The target was a GUN4-like domain-containing protein from Chlamydomonas. The site lay largely on its loops, edged by short stretches of helix, and offered a mix of aromatic, aliphatic and basic side chains along with exposed backbone.

Target sequence: MAVRVAAGKLDSVSLFGGDTASLLGGSQVVEKKRSCKDAVMEVELGTTVGIDYTALRDHLANGAFREAEDETRALLIKLAGSEAVKRNWVYFTEVKNISVTDFQTLDNLWKAASNNKFGYSVQKEIWMQNQKRWPKFFKQIDWVQGENNNYRKWPMEFTYSLDAPRGHMPLTNALRGTQLFQAIMEHPAFDKTSTSKTLDQKAAESAGRTASLF

Starting minibinder, 91 residues: SEEEKVINLAKETLKELFKIDDVEVTLLNSNLDEITIGGMDTAIAMSKKIKIKGEEKPYVADVFTLVSRDENGELILEVIEVDLFEAEDFE

In silico complex, binder last:
């Protein structure tokens, strides 16, 4: 509605005109001027169980996303508890063992490394925008390809760079189905990412049913 | 074949779980020839449309099978998850 007229001196308006728009879009302009490395190194590495996040932080700070994926998987296994460590993977029922603080540290690192392109909270936002319909969500985050929605082969067919679409990483469990992923998306750490923008979530709750065999 | 073993396990899993007499299943992706002794990967099999008793809409199921090899190189298969989707979500 409001049309902004440039007066040739609008640099002063854009100097601090962005301060009112900064909460709507101007904060992203500020973040585009900062390197992701600087943002990653500023993330608070909170933990309730003494997890060392420095390897993940360093990988993300260096743009080493393949290595950061491997570290994220290893950290989730450690966080899930001794049975997950013995098994070397996480059952969906073990996600509740991971604290809000630790999930927030993981998410904050991925968001910082990617100018908010990546992270569990970003994935939850996209999942909710797709009414929790897993096939549509997977297509939007580029985990499937072709007319039959074939899952991309791990690890070589995923994109380990900022060229990937929003929500592409963390991959964590791209190949282990929706039960684990849904447990992560519905973890209390990410409750604040649901929005009124998603429809009343009742319709989506019936679309991606998962039958557990174990 | 090894692919047939994965497909047949997925079929039997769906037949048992949903009490259906027949189901067509295809492998979506598989790295079976790349799995070495001590290695592990997931095979994904997708059903054609299935009708589940008590449901109004048809569904498609993905069957996720954990695949490893024993010391003789033979497949060890464990179905770890079955995911249901409304068939219309693939339209």
């Amino acid at each position: 509605m409001a049309v902004r007229v440039a007066a040739g001196k609008l640099d002063s308006v854009s100097l601090f005109g962005g301060d009112t728009a900064s909460l709507l879009g101007g904060s992203q302009v500020v973040e585009k001027k900062r390197s992701c490395k600087d943002a990653v190194m500023e993330v608070e590495l909170g933990t309730t169980v003494g997890i060392d996040y420095t390897a993940l932080r360093d990988h993300l700070a260096n743009g080493a996303f393949r290595e950061a994926e491997d570290e994220t998987r290893a950290l989730l296994i450690k966080l899930a508890g001794s049975e997950a460590v013995k098994r070397n993977w996480v059952y969906f029922t073990e996600v509740k063992n991971i604290s809000v603080t630790d999930f927030q540290t993981l998410d904050n690192l991925w968001k910082a490394a990617s100018n908010n392109k990546f992270g569990y909270s970003v994935q939850k936002e996209i999942w909710m925008q797709n009414q929790k319909r897993w096939p549509k969500f997977f297509k939007q985050i580029d985990w499937v390809q072709g007319e039959n929605n074939n899952y991309r082969k791990w690890p070589m067919e995923f994109t380990y760079s900022l060229d990937a679409p929003r929500g592409h990483m963390p991959l964590t469990n791209a190949l282990r189905g929706t039960q684990l992923f849904q447990a992560i998306m519905e973890h209390p750490a990410f409750d604040k990412t649901s929005t009124s923008k998603t429809l009343d979530q009742k319709a989506a709750e019936s679309a991606g049913r998962t039958a557990s065999l174990f | 074949s090894e692919e047939e073993k994965v497909i047949n396990l997925a079929k039997e899993t769906l037949k048992e779980l949903f009490k259906i007499d027949d189901v067509e299943v295809t492998l979506l992706n598989s790295n079976l020839d790349e799995i070495t002794i001590g290695g592990m990967d997931t095979a994904i099999a997708m059903s054609k449309k299935i009708k589940i008793k008590g449901e109004e809409k048809p569904y498609v199921a993905d069957v996720f099978t954990l695949v490893s090899r024993d010391e003789n190189g033979e497949l060890i298969l464990e179905v770890i998850e079955v995911d249901l989707f409304e068939a219309e979500d693939f339209e």

All structures and binding effects described here were computed, not measured.

## Design 1

L17W, D83Q and E86V were evaluated together, and the predicted effect on binding was strongly unfavorable. The variant could not be placed reliably. In the starting design, binder Asp83 had hydrogen-bonded to target Thr178, including its backbone, and binder Glu86 had formed a salt bridge with target Arg133, which valine cannot do. Leu17, in the binder's first helix, had no stable target contact. No replacement could be singled out.

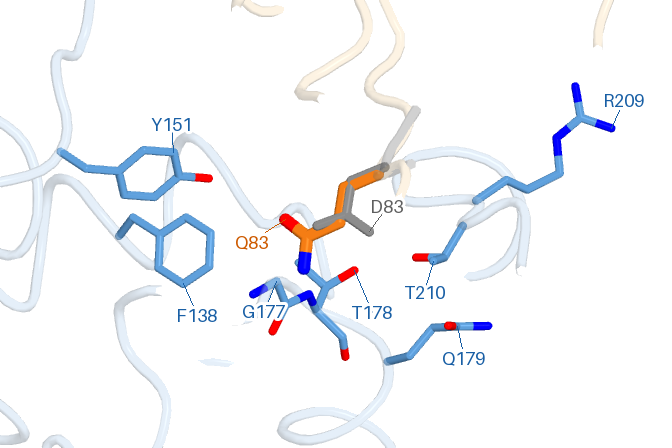
D83Q near target Gly177, Thr178 and Gln179, with the old side chain gray, the new one orange and target residues blue. Each close-up shows one of several predicted models, with close polar atoms joined by dashes; the text counts only contacts that most of the models share.

## Design 2

With F64K, the binder was predicted to bind far worse. Phe64, on its third strand, had rested against target Tyr151, Leu175, Arg176 and Gly177, and the lysine variant found no dependable binding position. A flexible positive side chain was probably a poor substitute for a broad nonpolar ring, especially beside an arginine.

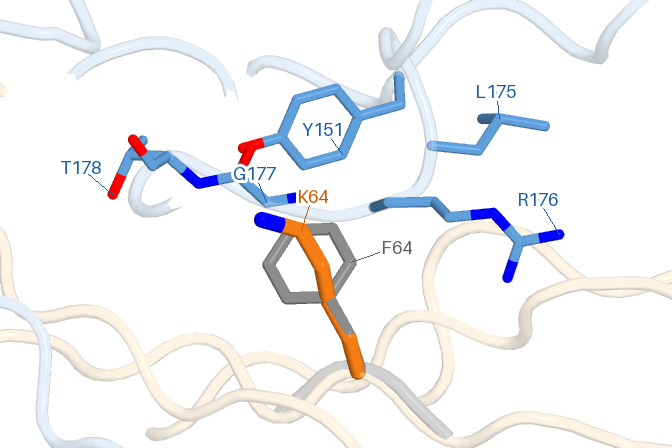
F64K with target Tyr151, Leu175, Arg176 and Gly177.

## Design 3

E55Q and E81D made a looser predicted binder than the running best, still the starting design. Binder loop position 55 had no persistent contact either way. On the fourth strand, Asp81 kept the glutamate's contacts with target Gly177 and Gln179 and its hydrogen bonds to the backbone of Thr178 and Gln179. The binder shifted, bringing its Ile80 against target Trp89. These contacts did not explain the loss.

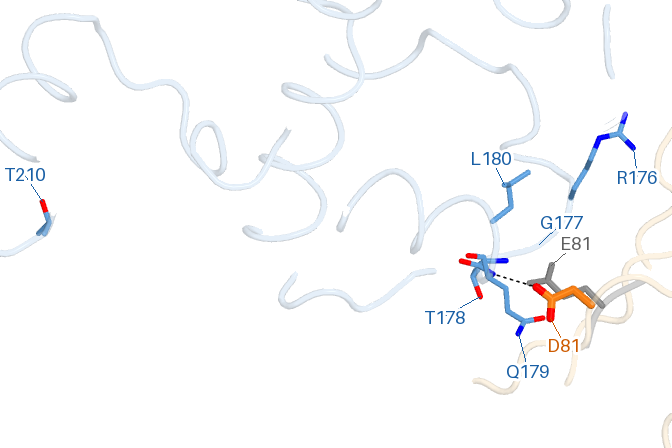
E81D with target Gly177, Thr178 and Gln179.

## Design 4

With I44E and F85Y, the modelled complex seemed far more loosely bound, and its arrangement was uncertain. Ile44, on the binder's second strand, had leaned on target Tyr151, while Phe85, on the fourth, had met target Trp134, Pro135 and Thr178. Both replacements added polarity to largely nonpolar contacts, and either could have been costly.

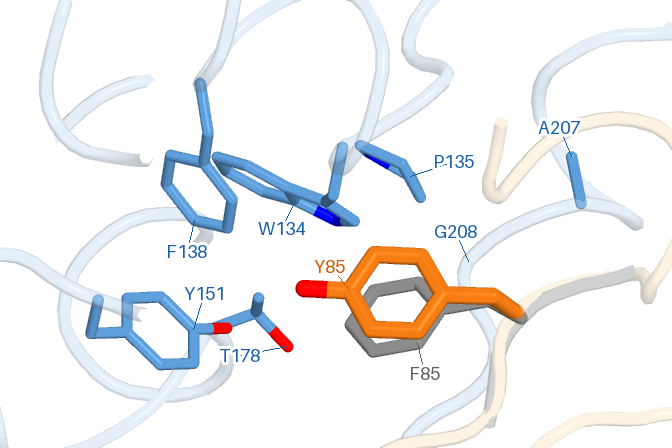
F85Y with target Trp134, Pro135 and Thr178.

## Design 5

For I44Y, F64S and E78L, the predicted binding outlook was strongly negative. No convincing complex emerged. Serine removed the binder's ring at position 64, and a bulkier tyrosine at 44, beside target Tyr151, did not rescue the combination. Binder Glu78 had made no regular target contact. The result fitted a need for Phe64 without isolating it.

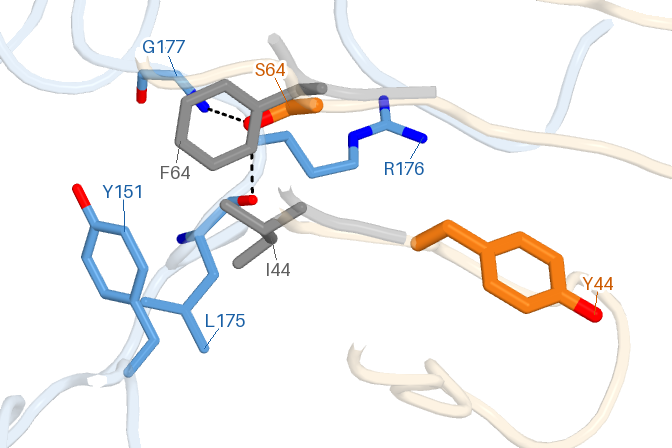
F64S and I44Y with target Tyr151, Leu175, Arg176 and Gly177.

## Design 6

V79T and E81Q made the binder far inferior to the running best in predicted binding, leaving its placement unresolved. Both lay on the fourth strand, where Val79 had no consistent target contact. Glutamine kept Glu81's length but lost its charge, perhaps weakening the hydrogen bonds to the backbone of target Thr178 and Gln179, though V79T may also have contributed.

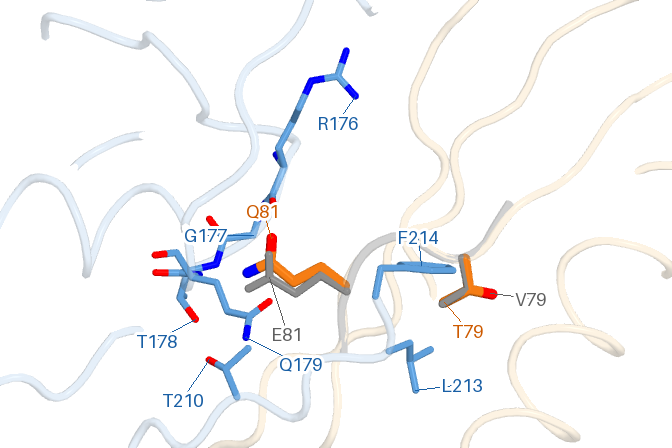
E81Q and V79T with target Arg176, Thr178, Gln179 and Leu213.

## Design 7

M46R and I80Y were evaluated together, and the predicted effect on binding was favorable. On the binder's second strand, Met46 had only grazed target Asn148, whereas arginine, a long hydrogen-bond donor, reached the backbone of Asn148 and Asn149. Ile80 had brushed target Trp89 and Arg176, and the broader tyrosine settled against Trp89. Binder Glu88 gained a salt bridge to target Arg133, while binder Thr42 lost its packing against target Leu175. Either replacement could account for the gain, and both entered the running best.

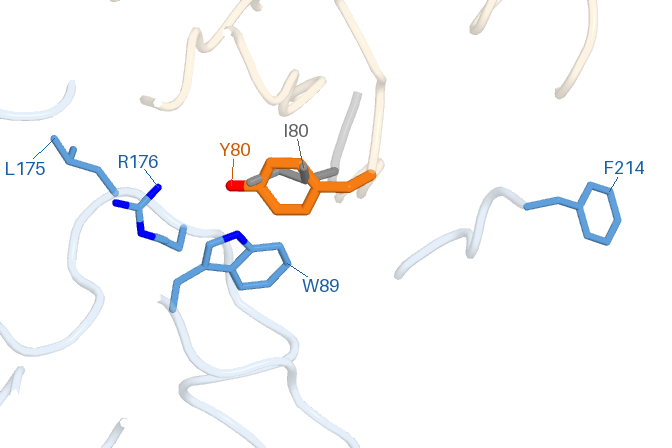
I80Y with target Trp89, Leu175, Arg176 and Phe214.

## Design 8

With D41Q, E86D and E91Q, the binder was predicted to bind better. Its Asp86 preserved the salt bridge to target Arg133, Gln41 stayed clear of the target, and Gln91 just reached target Glu147. The binder shifted so that its Glu34 met target Lys153 and its Ile37 met Arg73 and Trp154, while its Asp62 and Asp89 lost packing against target Tyr151 and Arg133, respectively. The benefit may have come from this reseating. All three replacements were carried forward.

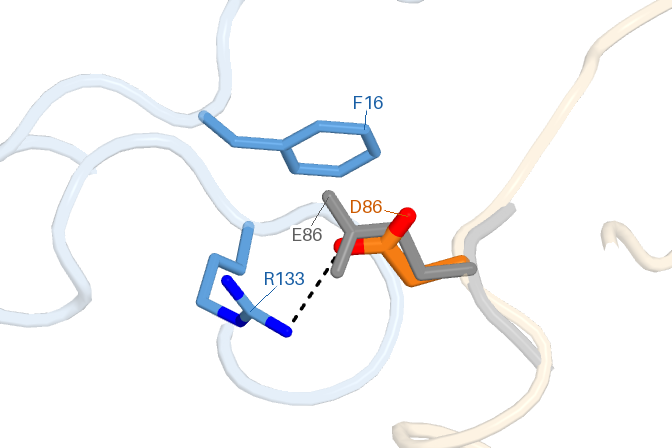
E86D with target Phe16 and Arg133.

## Design 9

E81L made a much looser predicted binder than the running best. Leucine still touched target Gly177 and Gln179, but the hydrogen bonds to the backbone of Thr178 and Gln179 vanished. As the binder moved, its Ile37 left target Arg73 and Trp154, and its Asp89 lost a backbone hydrogen bond to target Asn149. This single replacement suggested that filling the space was not enough without a suitable hydrogen-bond acceptor.

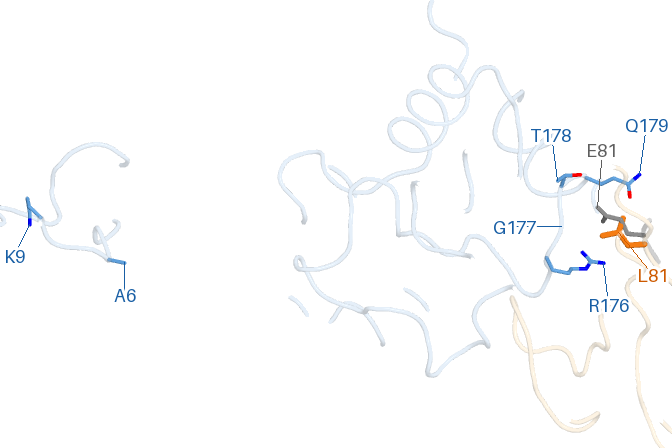
E81L with target Gly177, Thr178 and Gln179.

## Design 10

With I35L, F64L and Q91H, the modelled complex seemed more loosely bound. Binder Phe64 had covered target Tyr151, Arg176 and Gly177, but leucine reached only Arg176. The binder shifted, and its Met40 lost contact with Arg176. Binder position 35 remained off the target and 91 still skimmed target Glu147, making the smaller side chain at 64 the likeliest cause.

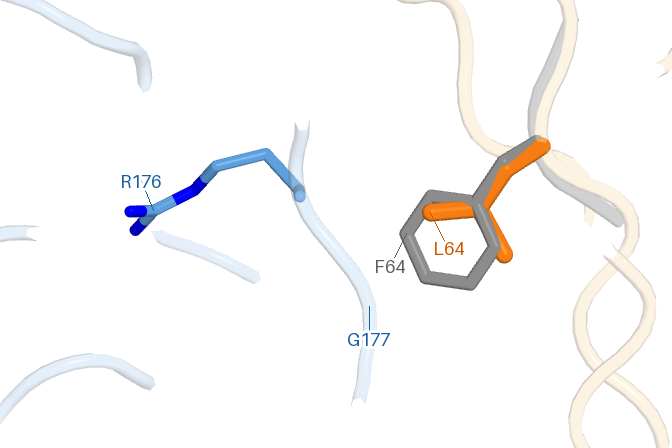
F64L with target Arg176 and Gly177.

## Design 11

For F85L and F90Y, the predicted binding outlook was strongly negative. In a shifted complex, binder Leu85 kept target Trp134 and Pro135 but lost Thr178. Tyr90, in the binder's tail, met target Pro135 and Asn149 as phenylalanine had. Losing one ring or adding a hydroxyl to the other may have spoiled the fit around Pro135.

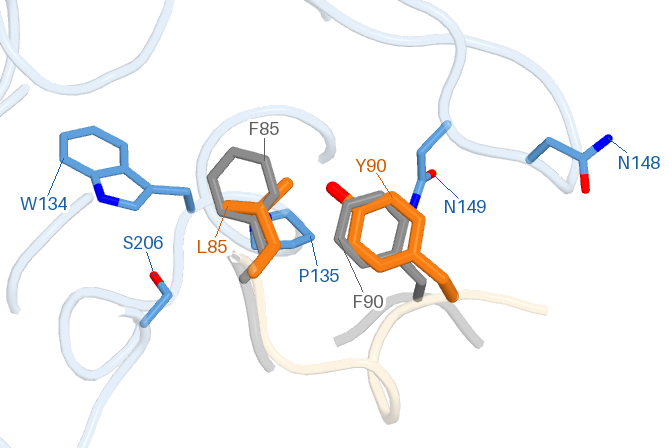
F85L and F90Y with target Trp134, Pro135 and Asn149.

## Design 12

I37V and F90R made the binder far inferior to the running best in predicted binding. It adopted a different orientation, in which neither new residue held a contact. Binder Ile37 had lain against target Arg73 and Trp154, and Phe90 against Pro135 and Asn149. Shortening the first and charging the second may each have removed an anchor.

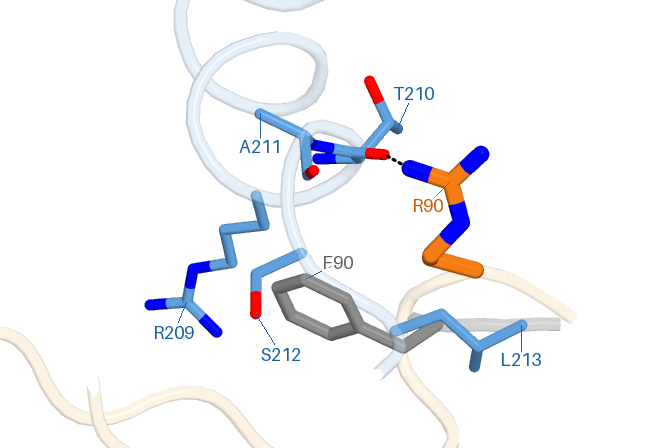
F90R with target Arg209, Thr210, Ala211, Ser212 and Leu213.

## Design 13

I37P was evaluated alone, and the predicted effect on binding was favorable. Where isoleucine in this binder loop had touched target Arg73 and Trp154, proline nestled against Trp154, Leu171 and Ala174 and made a backbone hydrogen bond to Arg73. Its rigid ring may have shaped the loop to suit this nonpolar patch. The binder shifted, gaining a Glu55 salt bridge and a Tyr59 hydrogen bond to target Arg209, plus Val79 contact with target Leu213, while its Glu34 left target Lys153. This became the running best.

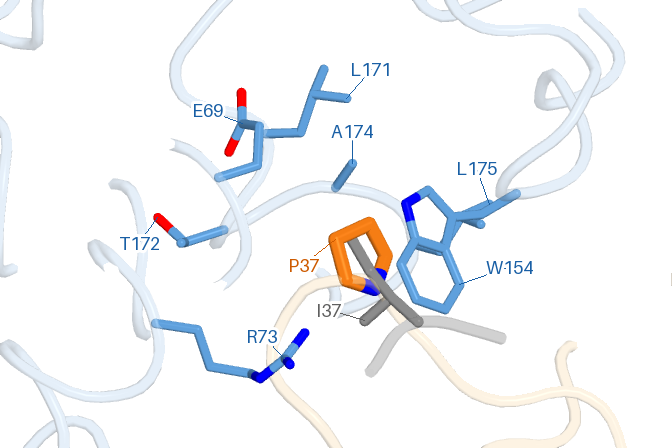
I37P with target Arg73, Trp154, Leu171 and Ala174.

## Design 14

With G38A and F64L, the binder was predicted to bind worse. Its loop residue Gly38 had lightly touched target Arg73, Ile77, Asn88, Trp89 and Thr172, whereas alanine pressed against Arg176. Leu64 kept the phenylalanine's contacts with target Arg176 and Gly177. However, binder Tyr80 lost hydrogen bonds to the backbone of target Arg176 and Leu213, and binder Leu28 lost one to target Lys153. Either replacement might have disturbed the seating.

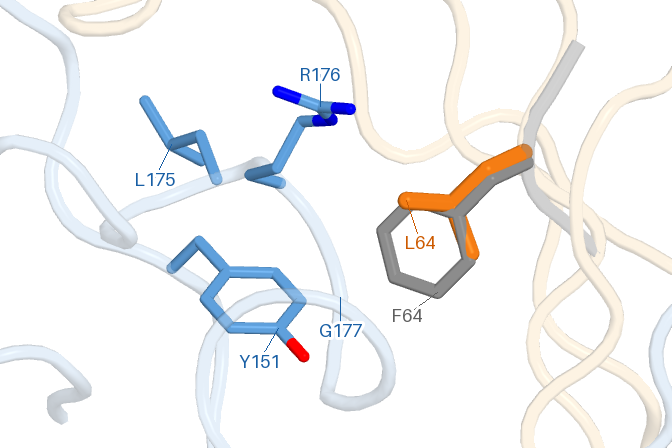
F64L with target Tyr151, Leu175, Arg176 and Gly177.

## Design 15

R46E, F64L and Y80Q made a much looser predicted binder than the running best, with no trustworthy placement. Glutamate could not donate binder Arg46's hydrogen bonds to the backbone of target Asn148 and Asn149. Glutamine removed the Tyr80 ring, which had lain against target Arg176 and Phe214, and leucine again replaced the ring at 64. Their separate costs were unknown.

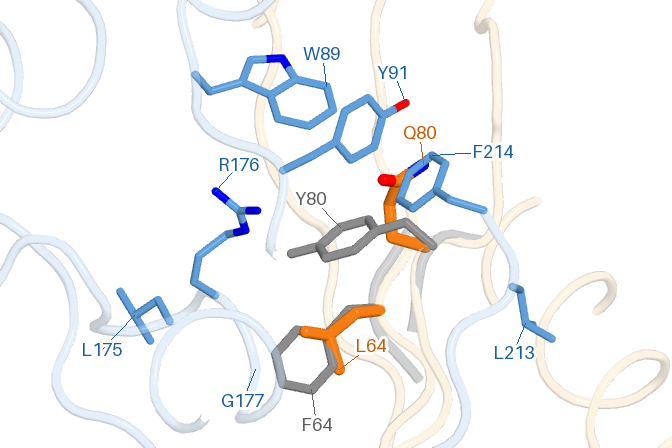
Y80Q and F64L with target Trp89, Arg176, Gly177 and Phe214.

## Design 16

With V82W and F90R, the modelled complex seemed far more loosely bound, and the binder had no well-defined position. Its Val82 had paired backbone to backbone with target Ala211, an arrangement that bulky tryptophan might crowd. Arginine again displaced binder Phe90 from beside target Pro135 and Asn149, so the tryptophan's own effect remained unclear.

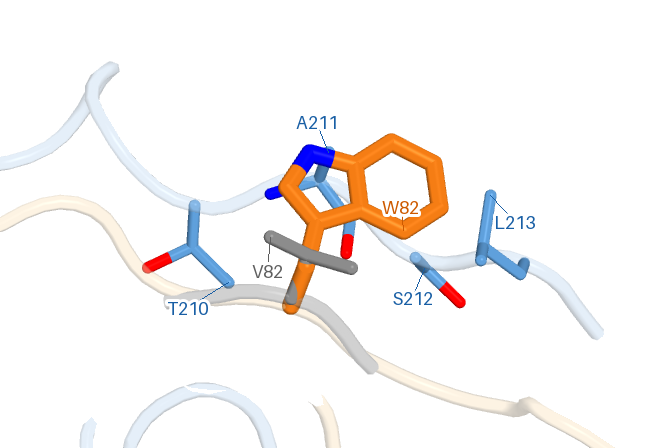
V82W with target Thr210, Ala211, Ser212 and Leu213.

## What the target wanted

Design 13 was the best overall, carrying I37P, D41Q, M46R, I80Y, E86D and E91Q. It was predicted to bind far better than the starting design, through a confidently modelled interface.

Final sequence: SEEEKVINLAKETLKELFKIDDVEVTLLNSNLDEITPGGMQTAIARSKKIKIKGEEKPYVADVFTLVSRDENGELILEVYEVDLFDAEDFQ

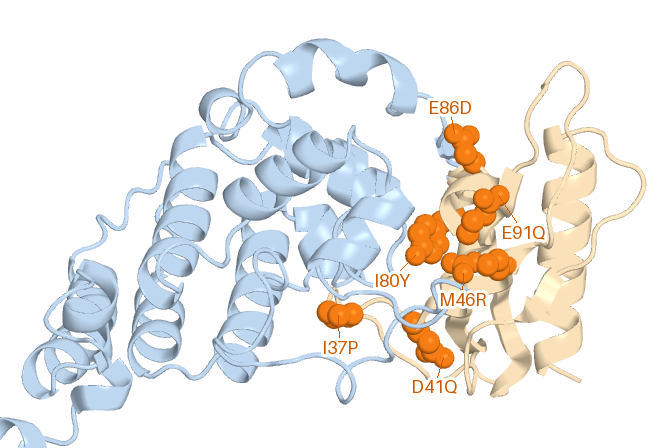
The final complex, with the target pale blue, the binder pale orange and side chains that differ from the start as orange spheres.

The binder's fourth strand carried much of that interface. Its Tyr80, Val82 and Leu84 paired with the backbone of target Leu213, Ala211 and Arg209, while its Glu81 and Asp83 hydrogen-bonded to target Thr178.

The predictions favored phenylalanine at binder position 64, over target Arg176 and Gly177, glutamate at 81, and a compact, rigid proline at 37, against target Trp154. Each was supported by a single replacement. Evidence from combined replacements favored a long donor at 46 for the target's Asn148 and Asn149 backbone, tyrosine at 80, a nonpolar residue at 44, and phenylalanines at 85 and 90 around target Pro135. Acidic binder residues at 86, 88 and 89 complemented target Arg133. The predictions argued against shrinking or charging the phenylalanines, shortening or neutralizing Glu81, and adding polarity beside the target's aromatic patches.